# Redesigning a minibinder against enoyl-CoA hydratase

The target was enoyl-CoA hydratase.

Target sequence: MRIFNNVRELKAAVGEHLGYTEWRRITQERVNLFADATDDHQWIHVDVDKAKEGPFGGTIAHGYLSLSLLPSFMTELVRVDGLAMGINYGLNKVRFPAPVPVGALIRAGAELVDVKGTPSGYLSNMRLTIEAEGQKRPVCIAETLSLYVPVPDESS

Starting binder sequence: GEEERLALRALNMNKFFNDIDDLFDEADKDGSKKISRSEARSIVKKVGKKYGVKPKNYDLLLLYYLGFLRDDLTIVDQ

Structure prediction before any mutation:
């Protein structure tokens, strides 16, 4: 995990790769919970018997499940101190270049693409690349935008 | 057990996509990003047999692969 004492240190690290998370296994139980939470029960995700006969030889996770793990992956990768708050501002480009078969190990790496000042604070752009063990293609590429609002500093 | 069996299946499916990528890249020797329909289907059949993909799924898997994973490739009728 990279720890930045303030947004100035974060900005100085633009262009750096922030490392990788530990591997996580994507289980059918987690996929079923995500299906219940999102009302997306397409057979390729939840029907184990039908999916065995399908093109992937088993179920696959929702692409959005991988994307939805980004905040959790970010918590393992980076901490920025000296903030009044950090806001999930949104995303730029998101792609899903390969499926996530249920049972796969996945992890995320992050590149700090940019940090720019705004009237509200600092807008960070990090490119997260989620990979699966044994797959040359990433399973998700996402530019995630965080708005970092520093604590007020009366002395400066 | 069951968890280990699912883990092995997931790894094998990931290797399937690596092998199919390699064969499509090899077929595109001139870098044109153009491949014939018969060649594309032959590749899917070859890799599908290796990994035990059922023949009834070859066309669907080809459509998924070319439509979503390799949108850089164009199928030509010849």
């Amino acid at each position: 995990m990279r720890i930045f004492n303030n947004v100035r240190e974060l900005k100085a690290a633009v262009g750096e790769h922030l490392g990788y998370t530990e591997w996580r296994r994507i289980t059918q139980e987690r996929v079923n919970l995500f299906a219940d939470a999102t009302d997306d029960h397409q057979w390729i995700h939840v029907d184990v018997d039908k999916a065995k006969e399908g093109p992937f030889g088993g179920t696959i996770a929702h692409g959005y499940l991988s994307l939805s793990l980004l905040p959790s992956f970010m918590t393992e990768l980076v901490r920025v101190d000296g903030l009044a708050m950090g806001i999930n501002y949104g995303l730029n480009k998101v792609r899903f270049p390969a499926p996530v078969p249920v049972g796969a190990l996945i992890r995320a790496g992050a590149e700090l693409v940019d940090v720019k000042g705004t009237p509200s604070g600092y807008l960070s752009n990090m490119r997260l690349t989620i990979e699966a063990e044994g797959q040359k293609r990433p399973v998700c590429i996402a530019e995630t935008l965080s708005l970092y609002v520093p604590v007020p500093d009366e002395s400066s | 057990g069951e968890e280990e069996r699912l883990a092995l299946r997931a790894l094998n499916m990931n290797k399937f996509f690596n092998d199919i990528d390699d064969l499509f890249d090899e077929a595109d020797k001139d870098g044109s990003k153009k491949i014939s329909r018969s060649e594309a289907r032959s590749i899917v059949k070859k890799v599908g047999k290796k990994y035990g993909v059922k023949p009834k799924n070859y066309d669907l898997l080809l459509l998924y692969y070319l439509g979503f994973l390799r949108d850089d490739l164009t199928i030509v009728d010849q």

All structures and changes in binding described here came from computation, not from experiment.

## L6E/N14E/K15S

The first mutant changed helix 1 of the binder. N14 had rested against target P101, G134 and Q135 and hydrogen-bonded to the E133 backbone. L6 had only grazed target V102 and G103, and K15 had grazed G134.

With L6E/N14E/K15S, predicted affinity fell sharply, and the starting design remained the incumbent. The mutant could not be placed reliably on the target. A negative charge beside target E133 may have been unfavorable, but the three replacements could not be judged separately.

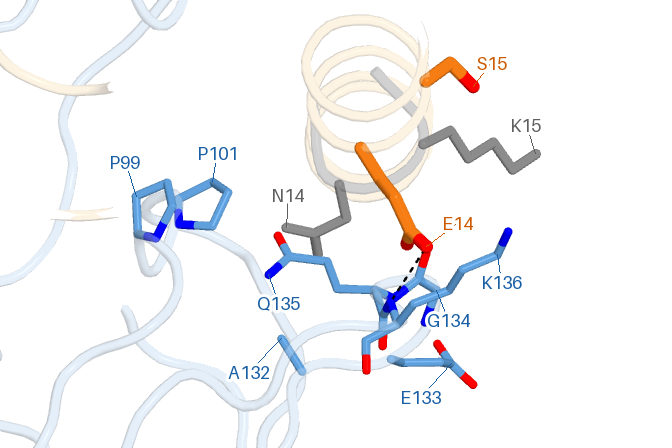
N14E and K15S near target P101 and E133 to K136, with old side chains in gray, new ones in orange and target residues in blue. Only one of the repeated predictions is pictured each time, with dashes for its possible hydrogen bonds; the description keeps to bonds found in a majority of the models.

## N14Q/G67A/L69F

Binder N14, beside target E133 to Q135, was lengthened to glutamine. In helix 3, G67 had made no lasting contact, while L69 had touched target P99 and hydrogen-bonded to R137 through its backbone.

The computed verdict was that N14Q/G67A/L69F strengthened binding, and this mutant became the incumbent. Q14 kept the hydrogen bond to the E133 backbone, A67 stayed clear of the target, and F69 spread across target I60, P97, A98 and P99. An aromatic ring plausibly covered that nonpolar patch better than leucine, though this mutant alone could not apportion the credit.

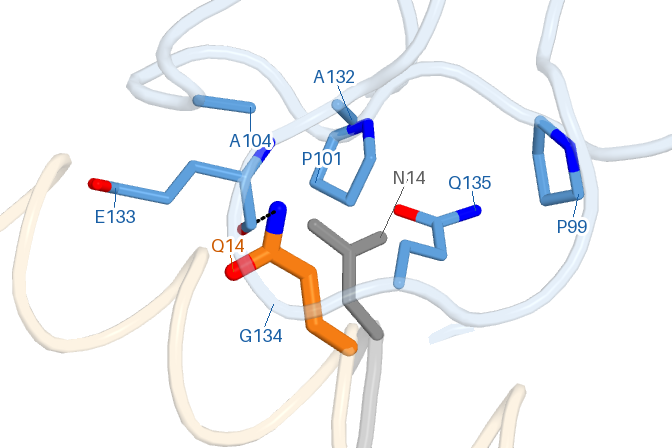
N14Q beside target P101, E133, G134 and Q135.

## N18Y

In helix 1, binder N18 had hydrogen-bonded to the backbone of target G134 and K136 and lain against Q135 and K136.

N18Y was expected to weaken binding greatly and was dropped. No dependable bound arrangement emerged. Asparagine's compact amide can both donate and accept hydrogen bonds, and a long, rigid tyrosine probably could not meet the loop's backbone in the same way.

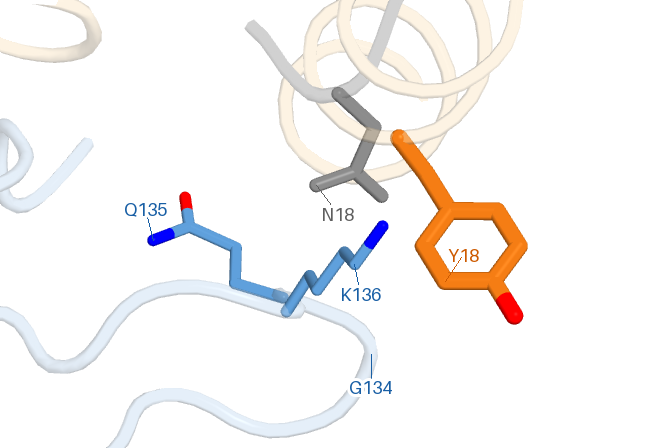
N18Y next to target G134, Q135 and K136.

## N57Y

Binder N57, in helix 3, had hydrogen-bonded to the backbone of target E53 and nestled against G54 and P55.

The predicted outlook for N57Y was strongly negative, so the incumbent stayed. The complex could not be modelled with confidence. Here too, a bulky ring had displaced a small amide that read the target's backbone, probably costing the hydrogen bond and crowding the turn.

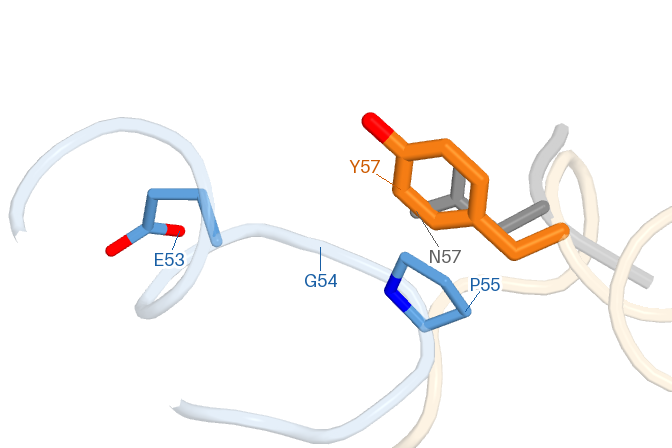
N57Y next to target E53, G54 and P55.

## F16Y

Binder F16, in helix 1, had made only glancing contact with target P55 and F56.

Against the incumbent, F16Y was predicted to win by a wide margin, and it was carried forward. Y16 hydrogen-bonded to the backbone of target P55 and settled against F56. Elsewhere, binder F68 reached target F96 and binder D72 formed a salt bridge with target R137, while binder Q14 lost touch with P101. The added hydroxyl likely anchored a ring that was already almost in place.

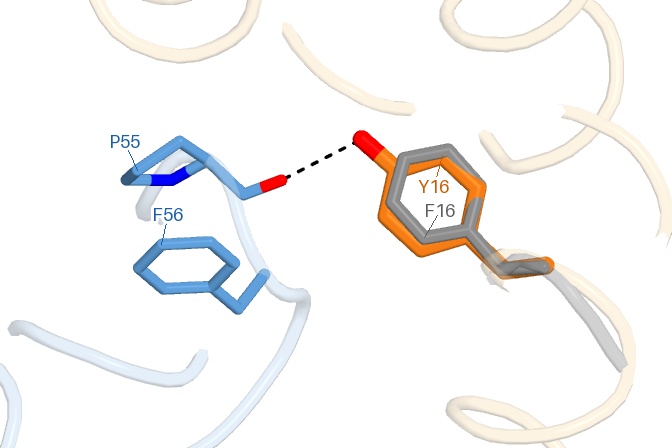
F16Y beside target P55 and F56.

## A10E

Binder A10, in helix 1, had sat against the target strand at G103 and A104.

A10E lowered the predicted affinity and was not kept. E10 touched the same residues, but binder Q14 lost its hydrogen bond to target Q135. A larger, charged side chain with no salt-bridge partner may have suited this close approach poorly and nudged the helix.

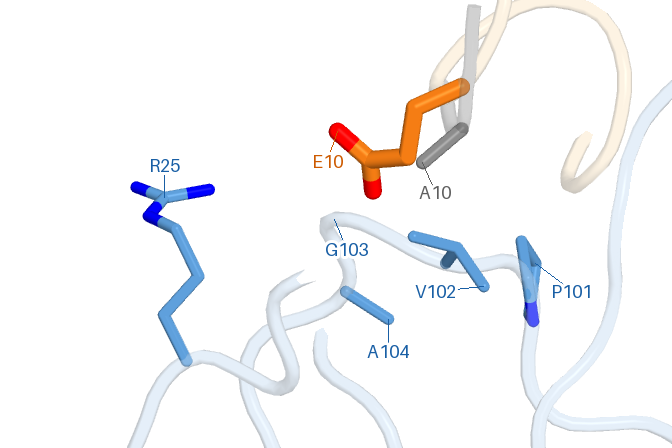
A10E with target R25 and P101 to A104.

## F69I

Binder F69 had covered target F56, P97, A98 and P99, with its backbone hydrogen-bonded to R137.

The modelling suggested that F69I weakened binding severely, so phenylalanine stayed. I69 reached only P99. Binder F68 also lost target F96, and binder D72 lost its salt bridge to R137. Isoleucine is hydrophobic, but its shorter, β-branched shape apparently could not span the patch.

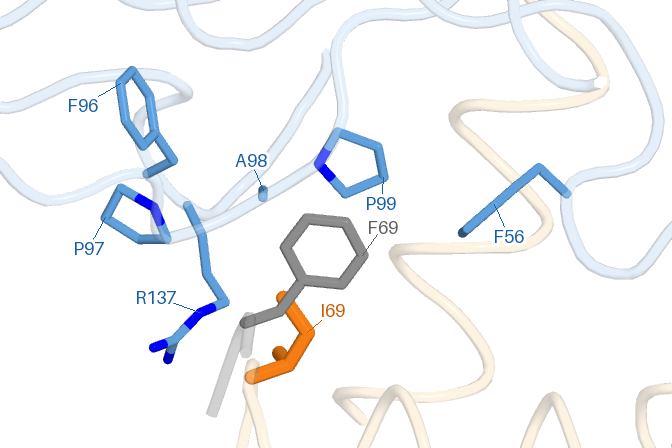
F69I with target F56, F96 to P99 and R137.

## A10H/M13N/D72Y

Binder A10 had touched target G103 and A104, and M13 had lain across target F56, G57, G58 and P101. D72, in the loop after helix 3, had paired with target R137.

A10H/M13N/D72Y was expected to bind far more weakly and was set aside. Its position on the target was uncertain. Crowding at position 10, lost nonpolar contact at 13 and the removed salt bridge were all plausible causes.

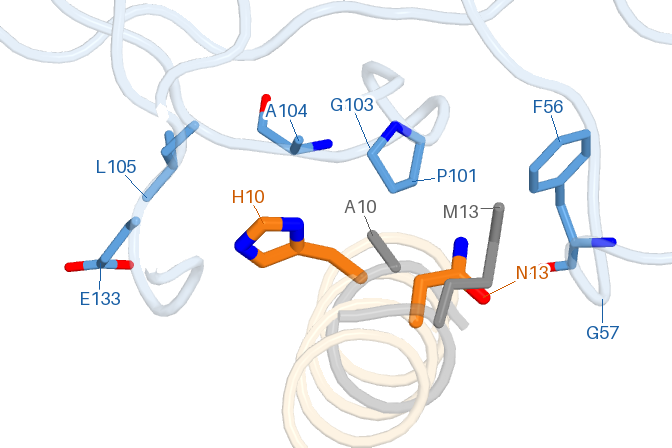
M13N and A10H near target F56, G57, P101, G103 and A104.

## N18Y in the Y16 background

This replacement was tried again, now in the incumbent carrying Y16. Binder N18 had still been hydrogen-bonding to the backbone of target G134 and K136.

The computed outlook for N18Y was strongly negative, and the incumbent was retained. This time a complex could be modelled: Y18 leaned on target K136 but made neither backbone hydrogen bond. A new salt bridge from binder D25 to K136 did not make up the difference, supporting the inference that the amide's hydrogen bonds mattered.

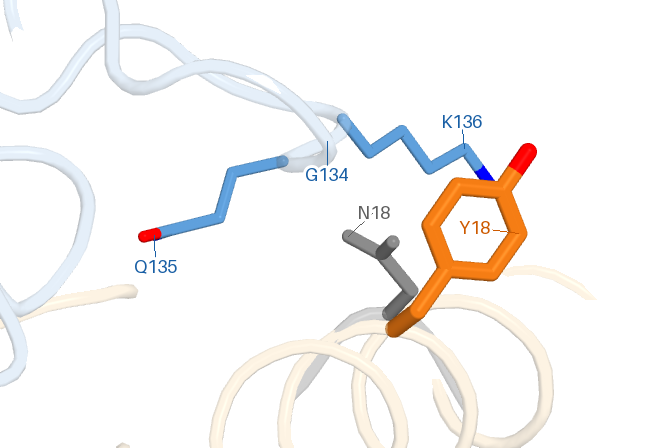
N18Y beside target G134, Q135 and K136.

## D22K/L61E/D72E

Binder D22, in helix 1, had formed a salt bridge with target K136, and D72 had done likewise with R137. Binder L61, in helix 3, had rested on target P55 and F56.

Against the incumbent, D22K/L61E/D72E was predicted to lose heavily and was discarded. No trustworthy placement was found. K22 would have faced a like charge, and E61 would have brought a carboxylate to a nonpolar surface. Either could have done harm, and the milder D72E could not be assessed separately.

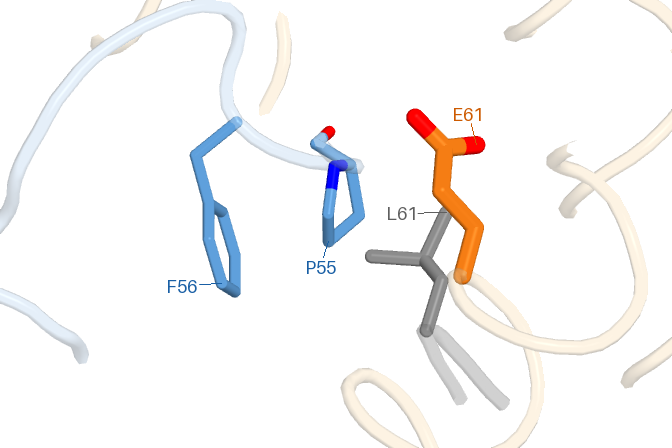
L61E beside target P55 and F56.

## F69L

This mutant restored the starting leucine in place of binder F69, whose ring had spanned target F56 and P97 to P99.

With F69L, modelled affinity dropped steeply, and F69 was kept. L69 held on to target P97, A98 and P99 and the backbone hydrogen bond to R137, but missed F56. Binder L61 also lost F56, binder Y64 lost target I44, and the D72 salt bridge disappeared. As with isoleucine, the result suggested that phenylalanine's reach helped seat the surrounding helix.

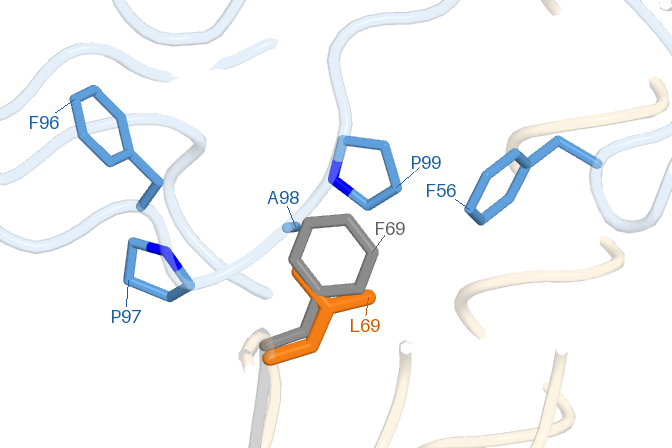
F69L with target F56 and F96 to P99.

## M13S/L60I/L61Y

These binder positions all bordered one target loop. M13 had touched F56 to G58, along with P101, while L60 had touched P55 and L61 both P55 and F56.

The prediction was that M13S/L60I/L61Y weakened binding greatly, leaving the incumbent in place. The mutant found no convincing seat on the target. Serine offers little of methionine's nonpolar surface, but reshaping the two leucines could equally have spoiled the fit.

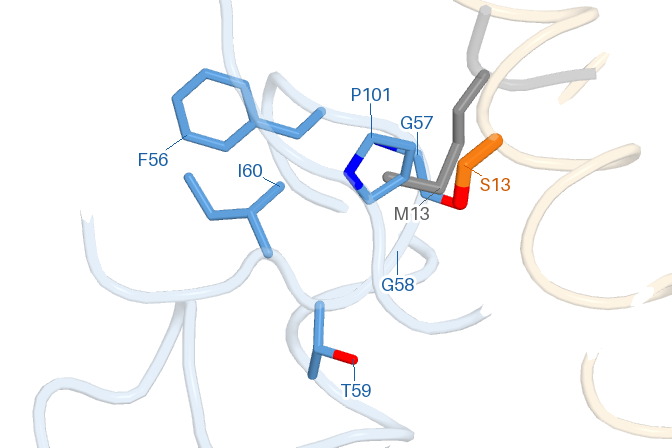
M13S near target F56 to I60 and P101.

## Y65S/F69W/R70H

Binder Y65 had brushed target P99, and F69 had filled the patch beside it. Binder R70, just past helix 3, had lain against target R137 despite their like charges.

Y65S/F69W/R70H was expected to weaken binding substantially and was not adopted. W69 only skimmed R137, and S65 and H70 made no persistent contact. Binder E3 gained a salt bridge to target R25, but binder M13 lost G57 and G58, and Y16 lost F56. Tryptophan may have been too large for the patch, although the other replacements could also have shifted the binder.

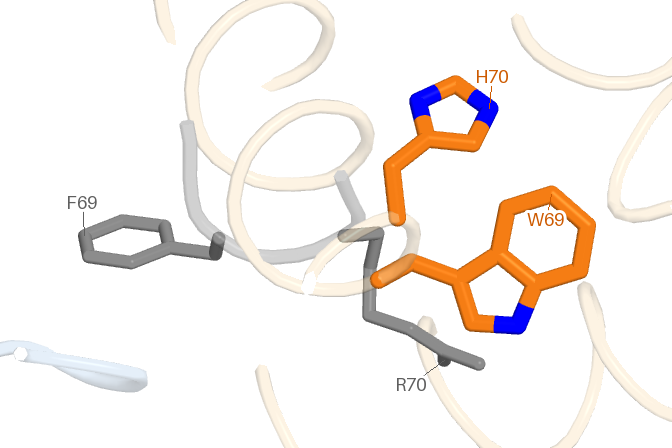
F69W and R70H, with the old binder laid onto the new pose and no target residue close enough to be drawn.

## R9Q

In the incumbent, binder R9 of helix 1 had pressed against target K52, bringing positive charges together.

The predicted outlook for R9Q was positive, and this mutant became the incumbent. Q9 made only faint contact with target K52, G57, G58 and T59. With no firm new interaction, the gain probably came from relieving charge repulsion.

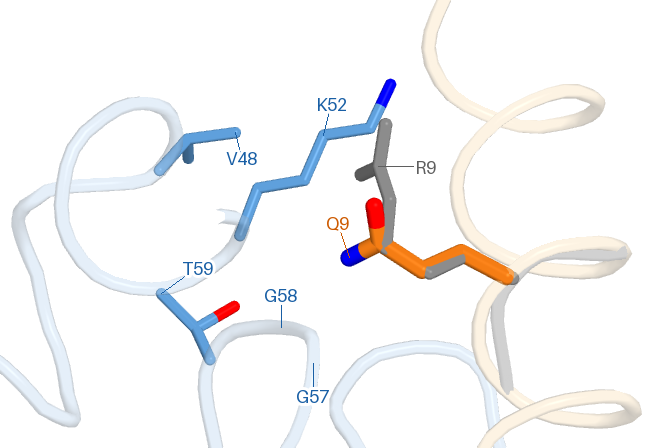
R9Q near target V48, K52 and G57 to T59.

## Q14N

Binder Q14 had hydrogen-bonded to target Q135 and the E133 backbone. This replacement returned it to the starting asparagine.

Against the incumbent, Q14N was predicted to lose by a wide margin, so glutamine stayed. N14 kept both hydrogen bonds and also touched G134. Binder F17 gained target Q135, while binder D22 lay less closely against K136 and binder F68 lost F96. These contacts did not readily explain so large a drop, though the longer side chain may have spaced the helix better.

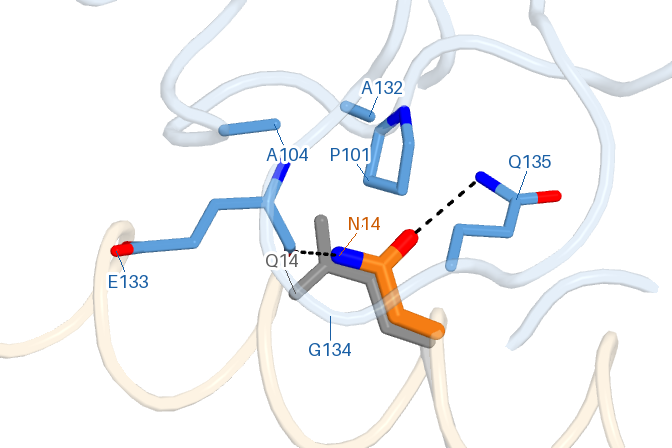
Q14N beside target P101 and E133 to Q135.

## N12E

Binder N12, in helix 1, had made no consistent contact with the target.

N12E left the predicted affinity about the same, and the incumbent was unchanged. E12 also stayed clear of the target, which probably explained why the added charge mattered so little.

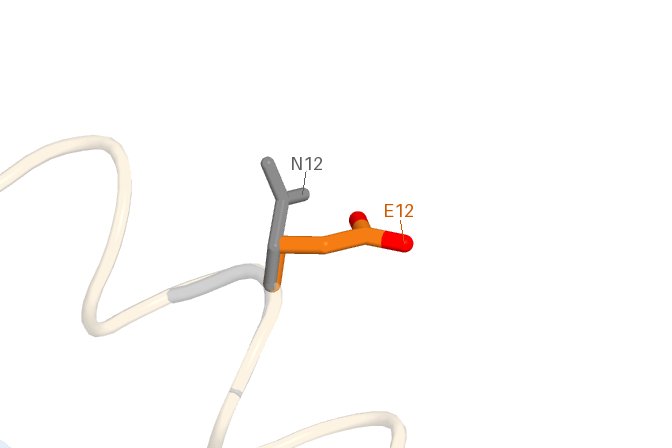
N12E, with no target residue close enough to be drawn.

## The resulting design

The best design carried R9Q/N14Q/F16Y/G67A/L69F. It was predicted to bind far better than the start, with a confidently modelled interface. Single replacements supported Q9, Q14, Y16 and F69, whereas A67 was never tested alone.

Final binder sequence: GEEERLALQALNMQKYFNDIDDLFDEADKDGSKKISRSEARSIVKKVGKKYGVKPKNYDLLLLYYLAFFRDDLTIVDQ

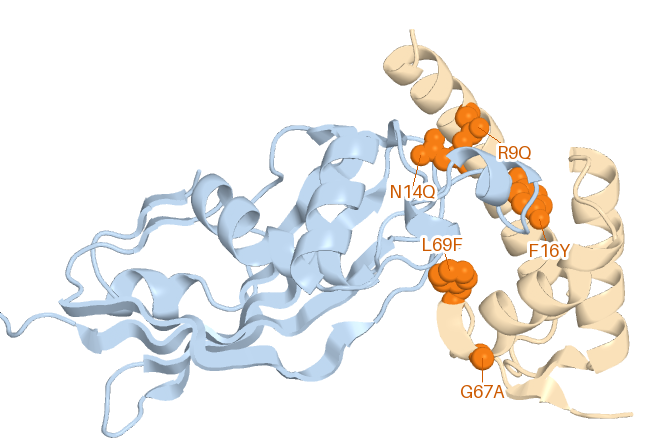
The final complex, with the target in pale blue, the binder in pale orange and side chains that differ from the start as orange spheres.

## What the predictions favored

The predictions favored nonpolar cover over target P55, F56 and P97 to P101, supplied by binder M13, F17, L60, L61, Y64 and F69. Position 69 did best with phenylalanine, ahead of leucine and isoleucine. Position 16 preferred tyrosine, which added a hydrogen bond to the P55 backbone.

Around that core, they favored amides facing exposed target backbone: binder Q14 at E133, N18 at G134 and K136, and N57 at E53. Alanine suited binder position 10, and neutral glutamine was preferable to arginine at position 9, near target K52. Binder D22 and D72 complemented target K136 and R137, though neither was changed alone.

The predictions argued against tyrosine at binder positions 18 and 57, a shorter amide at 14 and glutamate at 10. On the weaker evidence of combined replacements, they also discouraged small polar residues at 13, charge at 61, lysine at 22 and tryptophan at 69.